# Designing a minibinder against TraD

The target was the conjugal transfer protein TraD from Xanthomonadaceae.

Target sequence: MMTSLAKEQAKLLMAEKAEQRKQQREAAKARLKERSALFRSADAHRKIVLGGLTIAAGADDWDPAEIVGALLLVAEQLAQHPGKREHLRQKGIQHLEAREAERQAARS

Starting binder sequence: SEDLERYAELLRPKLEKEVDEMLEENNGEVPEEAFEEALNEFIEYAAMRLSKPEARKKLTQEEVNEIQVRLVKEFMEVVEERSQ

Backbone model:
């Protein structure tokens, strides 16, 4: 009787834990789906790309006006010196390559 | 254009690899931080590849933007399809 009761209590606990894990997984999937629905437009996706690049440059913790101001300063230089655009692109490629290499090394 | 489709297809395997690796590390689930990290890493990779001279000879800036936008959409779709 006491062993049978202990078995029934253990089954109920395991069922509650299983239901809690299921609800947690379903809630996580719902949040993912809701986030995807909020960002379905091409405009939203473009903003996600630009935000990711700002983070990659280490500027995501800058004052928002500083981000805009830095881009305006560079735009002024590019307007006066169009040849600098290729240098700017190469600098960005080198930085992004270094970050990818660092990530690959951390995985090995 | 044909070049646009070719570059989108060339980047698709890396997209799928990043999603699959994130899912394997998280037992098929998608924690918010893992999703954000994997997406940002893919954005960085795609930007690096699309900015190289060989790609820029064949793609306009508008086409590069379109590929990036499309691949972000596809990244989210693959995560949703493959997550538990």
């Amino acid at each position: 009787m006491m062993t049978s009761l202990a078995k029934e209590q253990a089954k109920l606990l395991m069922a509650e834990k299983a239901e809690q894990r299921k609800q947690q997984r379903e809630a996580a999937k719902a949040r993912l789906k809701e986030r995807s629905a909020l960002f379905r437009s091409a405009d939203a996706h473009r903003k996600i790309v630009l935000g990711g690049l700002t983070i990659a440059a280490g500027a995501d913790d800058w004052d928002p006006a500083e981000i805009v101001g830095a881009l305006l300063l560079v735009a002024e230089q590019l307007a006066q010196h169009p040849g600098k655009r290729e240098h700017l692109r190469q600098k960005g490629i080198q930085h992004l390559e270094a970050r990818e290499a660092e990530r690959q090394a951390a995985r090995s | 254009s044909e070049d646009l489709e070719r570059y989108a297809e060339l980047l698709r395997p890396k997209l799928e690899k990043e999603v699959d690796e994130m899912l394997e590390e998280n037992n098929g689930e998608v924690p918010e931080e893992a999703f954000e990290e994997a997406l940002n890493e893919f954005i960085e990779y795609a930007a690096m590849r699309l900015s190289k001279p060989e790609a820029r000879k064949k793609l306009t800036q508008e086409e590069v933007n379109e590929i990036q936008v499309r691949l972000v959409k596809e990244f989210m779709e693959v995560v949703e399809e493959r997550s538990q």

All structures and binding effects here were computed rather than measured, and may be mistaken.

## Round 1: Ser51→Phe and Gln68→Ile

Binder Ser51, in helix 2, rested against target Arg89 and Ile93, while Gln68, in helix 4, hydrogen-bonded to target Arg46 and touched Val49. The calculation strongly disfavored the pair. The variant could not be placed reliably, so crowding at 51 and a lost hydrogen bond at 68 were only possible causes.

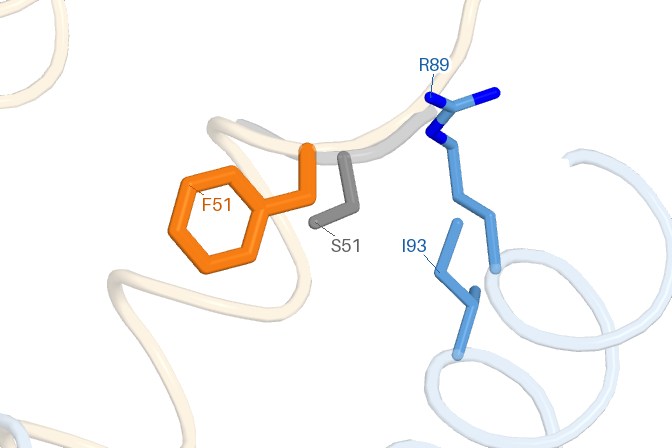
Ser51→Phe beside target Arg89 and Ile93, with the old side chain gray, the new one orange and target residues blue. Each close-up shows one of several predicted models, with close polar atoms joined by dashes; only those that persist from model to model count as bonds in the text.

## Round 2: Asn65→Leu and Val72→Ile

In binder helix 4, Asn65 hydrogen-bonded to target Arg46, and Val72 lay against target His45 and Ile48. Computed binding went down. Leucine still touched Arg46 but could not hydrogen-bond, and isoleucine only grazed its target neighbors despite being larger. Either change could have been responsible.

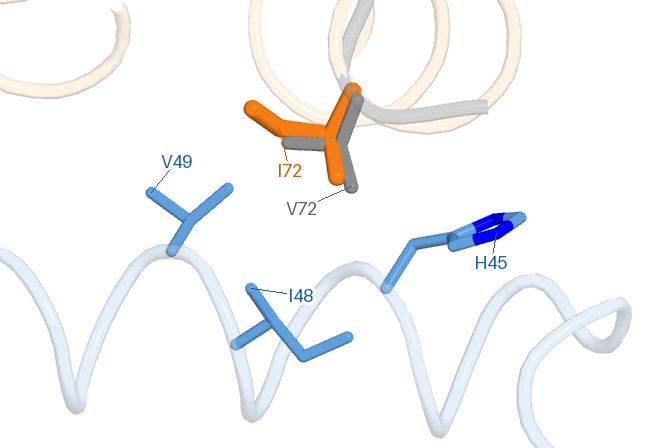
Val72→Ile with target His45, Ile48 and Val49.

## Round 3: Ile43→Phe and Met76→Tyr

Binder Ile43, in helix 2, met target Ile48, Val49 and Leu53; Met76, in helix 4, brushed target Ser36, His45 and Ile48. The variant came out behind in the prediction. Tyr76 settled against target Arg35, Ser36 and Phe39, but Phe43 retained only Val49, perhaps because its rigid ring fitted that hydrophobic patch poorly.

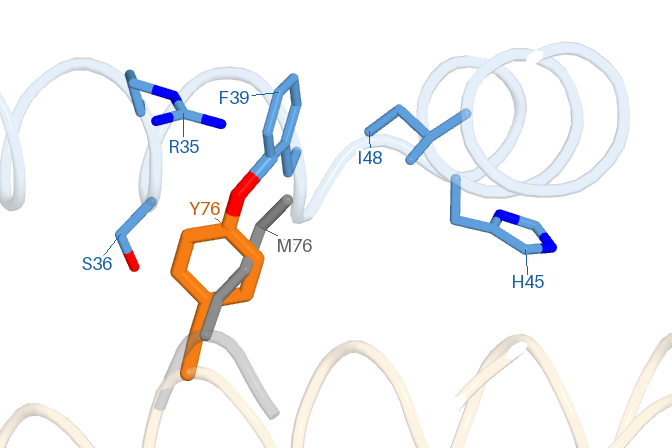
Met76→Tyr with target Arg35, Ser36, Phe39, His45 and Ile48.

## Round 4: Val69→His and Met76→Phe

Binder Val69, in helix 4, touched target Ala42, His45 and Arg46, while Met76 made only its glancing contacts. The predicted effect was positive, and this became the working design. His69 lay against target His45, Arg46 and Val49, and Phe76 against Arg35, Ser36, Phe39 and Ile48. Binder Leu39 also reached target Ile48. Fuller packing plausibly outweighed the loss of binder Asn65's hydrogen bond, though neither change was tested alone.

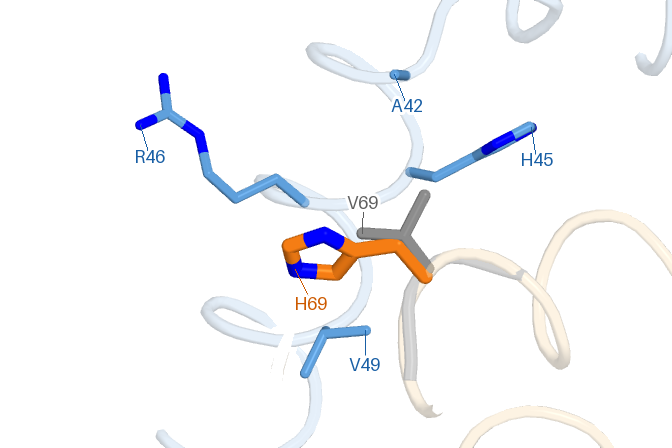
Val69→His with target Ala42, His45, Arg46 and Val49.

## Round 5: Ser51→Arg and Glu80→Phe

Binder Ser51 now touched target Ile93; Glu80, late in helix 4, contacted target Leu32 and Lys33 and hydrogen-bonded to Ser36. Computed binding fell sharply, and no dependable arrangement of the complex emerged. As in round 1, a bulky residue at 51 may have lacked room, but the second change again clouded that reading.

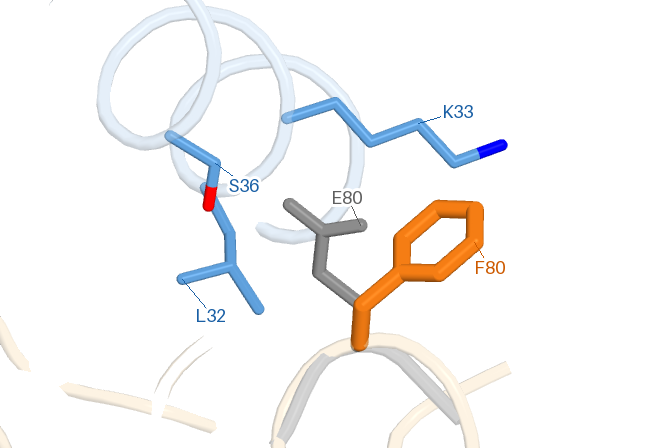
Glu80→Phe, overlaid on the earlier design's pose, with target Leu32, Lys33 and Ser36.

## Round 6: Glu41→Asp and Ser51→Ala

In binder helix 2, Glu41 leaned on target Arg103 and formed a salt bridge with Arg107, while Ser51 adjoined target Ile93. The calculation favored the pair, and both were kept. The shorter Asp41 formed its salt bridge with Arg103 instead. Ala51 stayed against Ile93, where a small, nonpolar, helix-friendly residue seemed a natural fit.

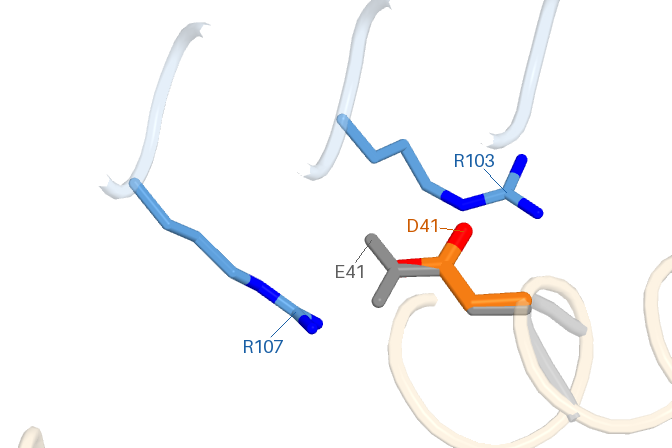
Glu41→Asp with target Arg103 and Arg107.

## Round 7: Leu39→His

Binder Leu39, in helix 2, sat against target Ile48. Its replacement was predicted to be deleterious. Histidine hardly reached Ile48, and binder His69 lost target Val49. A few contacts appeared elsewhere, but this spot apparently preferred a hydrophobic side chain to a polar ring.

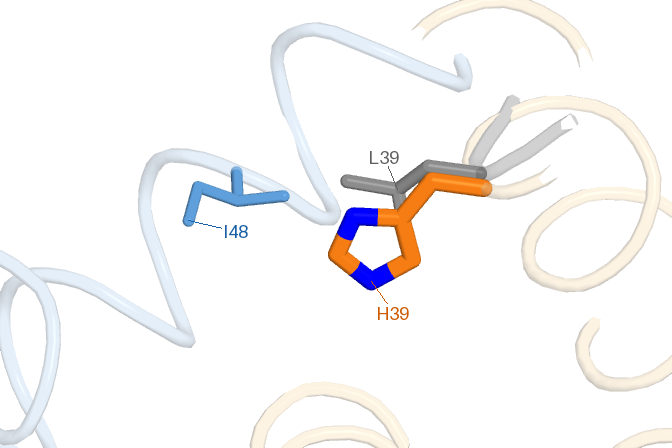
Leu39→His with target Ile48.

## Round 8: Glu21→Tyr

Binder Glu21, in helix 1, formed a salt bridge with target Arg107. Tyrosine came out ahead in the prediction and joined the working design. It lay against the same arginine. Aromatic rings can pair well with arginine's flat, charged end, which may explain why one outperformed an exposed salt bridge here.

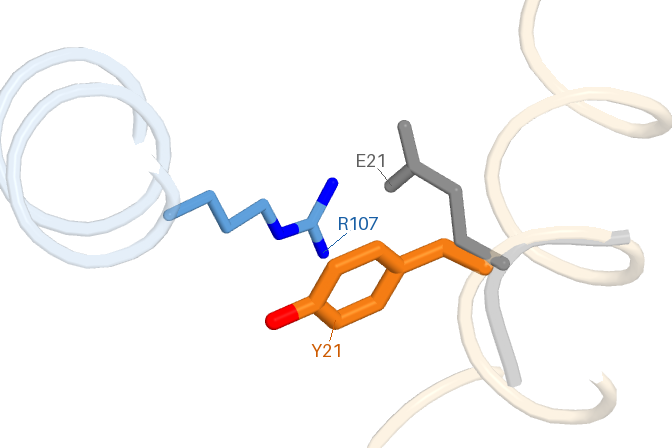
Glu21→Tyr with target Arg107.

## Round 9: Gln84→Asp

Gln84, the binder's C-terminal residue, skimmed target Arg25 and Lys29. The change was predicted to be neutral and was not kept. Aspartate only grazed Lys29, suggesting that this chain end was too loosely engaged for a complementary charge to matter.

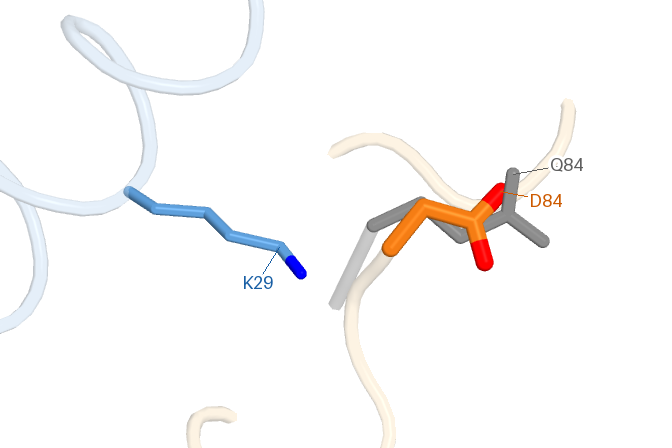
Gln84→Asp with target Lys29.

## Round 10: Tyr45→Asn

Binder Tyr45, in helix 2, rested on target Glu100. The predicted effect was negative. Asparagine scarcely reached Glu100, binder Lys14 lost its salt bridge to that residue, and binder Lys52 left target Ile93. The large ring probably supported neighboring contacts as well as its own.

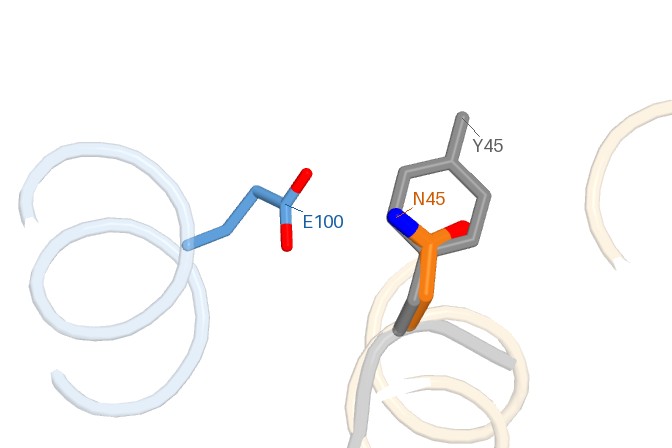
Tyr45→Asn with target Glu100.

## Round 11: Asn26→His, Val72→Ser, Lys73→Leu and Val79→Tyr

Binder Asn26, in helix 1, had no lasting target contact. In helix 4, Val72 touched target His45 and Ile48, Lys73 touched His45, and Val79 touched Leu32. Computed binding went up, and all four changes were carried forward.

The binder shifted on the target. Ser72 hydrogen-bonded to target His45 and touched Phe39, Leu73 met Phe39 and Arg40, and Tyr79 stayed on Leu32; His26 remained unengaged. Binder Glu32 and Glu36 gained salt bridges to target Arg31 and Arg35, respectively. Removing a positive charge near this basic surface may have helped, but no single change could be credited.

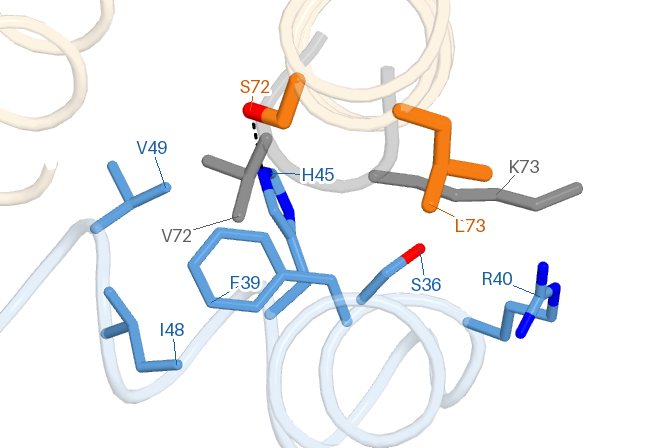
Val72→Ser and Lys73→Leu with target Phe39, Arg40, His45 and nearby residues.

## Round 12: Gln68→Arg and Phe76→Tyr

Binder Gln68 hydrogen-bonded to target Arg46 and the backbone of His45, while Phe76 contacted target Leu32, Arg35, Ser36 and Phe39. The variant fell far behind in the prediction. Arg68 made neither hydrogen bond, Tyr76 lost Leu32, and binder His69 and Ser72 each lost a hydrogen bond. Disruption of this polar network was a likely cause, perhaps worsened by placing arginine near target Arg46.

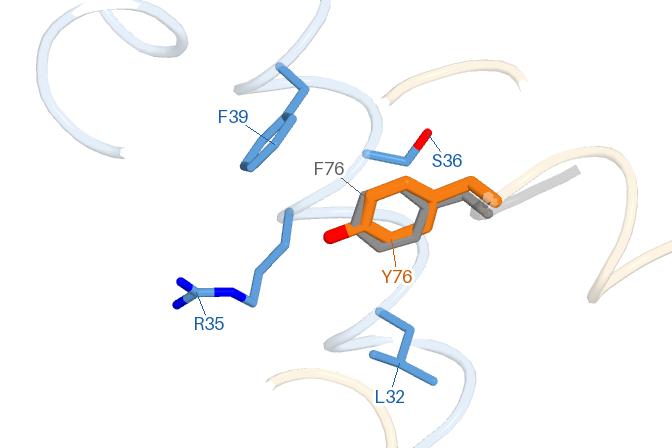
Phe76→Tyr with target Leu32, Arg35, Ser36 and Phe39.

## Round 13: Glu29→His and Phe76→Trp

Binder Glu29, in a loop, formed a salt bridge with target Arg25, and Phe76 occupied its site between target Leu32 and Phe39. The calculation disfavored these changes. His29 touched Arg25 without the charge pairing, and Trp76 lost target Arg35 and Phe39, suggesting that the bigger ring fitted less well.

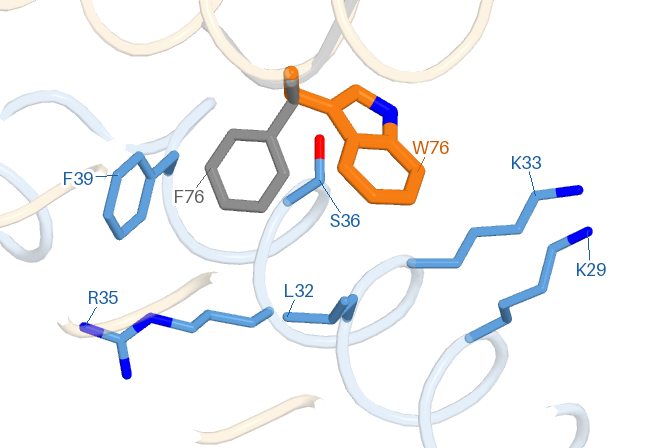
Phe76→Trp with target Leu32, Arg35, Ser36, Phe39 and nearby residues.

## Round 14: Phe35→Ile, Ile43→Val, Lys52→Ala and Glu80→Gln

In binder helix 2, Phe35 touched target Leu32, and Ile43 touched target Phe39 and Val49. The binder's loop residue Lys52 lay on target Ile93 and paired with Glu97, while binder Glu80 brushed target Leu32. The predicted effect was strongly negative. Ile35 and Gln80 kept their predecessors' contacts, but Val43 lost Phe39, and Ala52 lost the salt bridge and most contact with Ile93. Those two shortenings were the likeliest culprits.

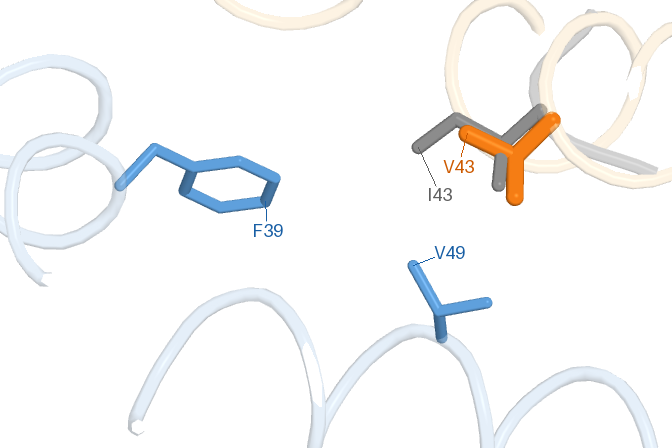
Ile43→Val with target Phe39 and Val49.

## Round 15: Asp3→Glu and Thr60→Ser

Neither binder Asp3, in helix 1, nor Thr60, in a loop, held a steady target contact. Computed binding was essentially unchanged, and the working design stood. Both replacements were conservative and likewise stayed off the interface.

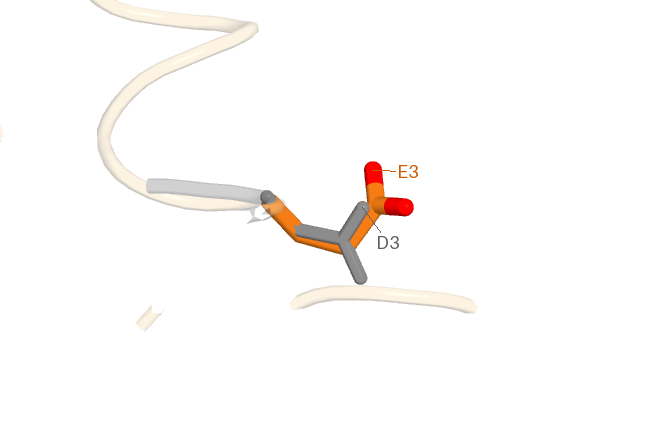
Asp3→Glu, with no target residue near enough to draw.

## Round 16: Tyr21→Glu, Glu32→Leu, Glu44→Asp and Phe76→Lys

Binder Tyr21 lay against target Arg107. In helix 2, Glu32 paired with target Arg31, while Glu44 touched target Leu96 and formed salt bridges with Arg99 and Arg103. Binder Phe76 contacted target Leu32, Arg35, Ser36 and Phe39. Together, the changes were predicted to be highly deleterious.

Glu21 regained its salt bridge, though round 8 had favored tyrosine. Leu32 in the binder lost the charge pairing, Asp44 seemed too short to bridge either arginine, and Lys76 lost target Arg35 and Phe39 while bringing positive charge to a basic surface. Several losses probably added up.

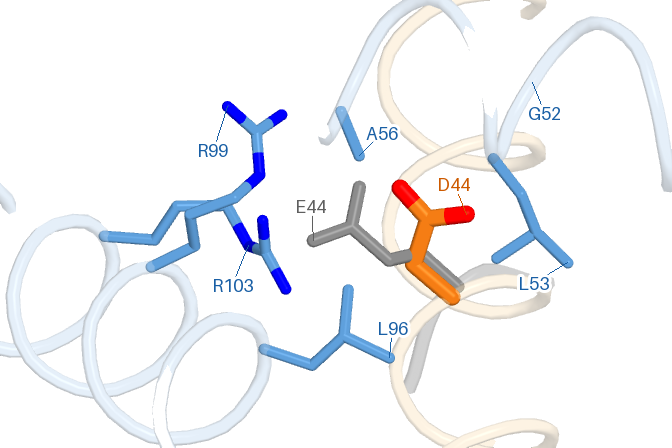
Glu44→Asp with target Leu96, Arg99, Arg103 and nearby residues.

## Round 17: Lys14→Leu and Leu73→Gln

Binder Lys14, in helix 1, formed a salt bridge with target Glu100, and Leu73 rested on target Phe39 and Arg40. Computed binding dropped steeply. Leu14 made no steady contact, and Gln73 only grazed Arg40. The lost charge pair, the lost hydrophobic contact or both could explain the result.

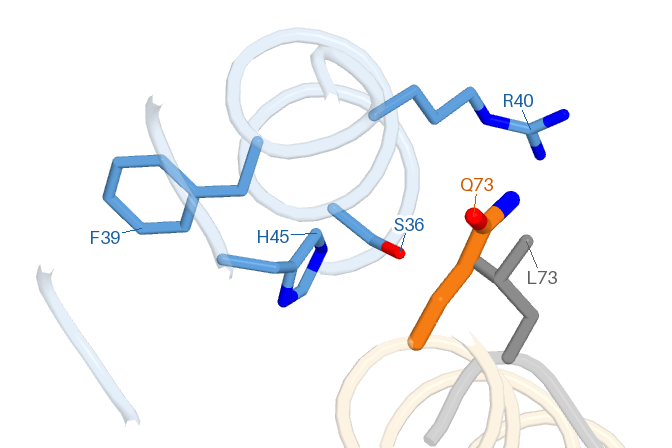
Leu73→Gln with target Ser36, Phe39, Arg40 and His45.

## The final design

The best design was the one from round 11, which came out far ahead of the start in the prediction, with a confidently modelled interface. It carried Glu21→Tyr, Asn26→His, Glu41→Asp, Ser51→Ala, Val69→His, Val72→Ser, Lys73→Leu, Met76→Phe and Val79→Tyr.

Final binder sequence: SEDLERYAELLRPKLEKEVDYMLEEHNGEVPEEAFEEALNDFIEYAAMRLAKPEARKKLTQEEVNEIQHRLSLEFFEVYEERSQ

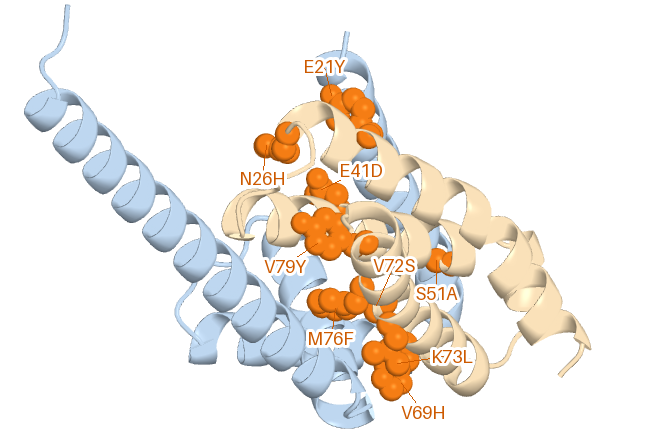
The final complex, with the target pale blue, the binder pale orange and side chains that differ from the start as orange spheres.

## What the predictions favored against TraD

Around target Leu32, Phe39 and Val49, the predictions favored well-fitted hydrophobic side chains: binder Leu39, Ile43, Leu73 and Phe76. Beside these, binder Asn65, Gln68, His69 and Ser72 supplied hydrogen bonds to the target stretch from Phe39 to Arg46.

On the target's C-terminal helix, they favored acidic residues at binder 41 and 44 facing Arg99 and Arg103, with glutamate's reach at 44. Lysines at binder 14 and 52 complemented target Glu100 and Glu97, tyrosines at 21 and 45 covered target Arg107 and Glu100, and a small residue at 51 suited target Ile93.

Designs fared worse in the calculation with bulk at binder 51, replacements for Gln68, shorter side chains at 43, 44 or 52, polar residues at 39 or 73, or tyrosine, tryptophan or lysine at 76. Only the preferences at 21, 39 and 45 were isolated by single changes; the rest were inferred from combinations.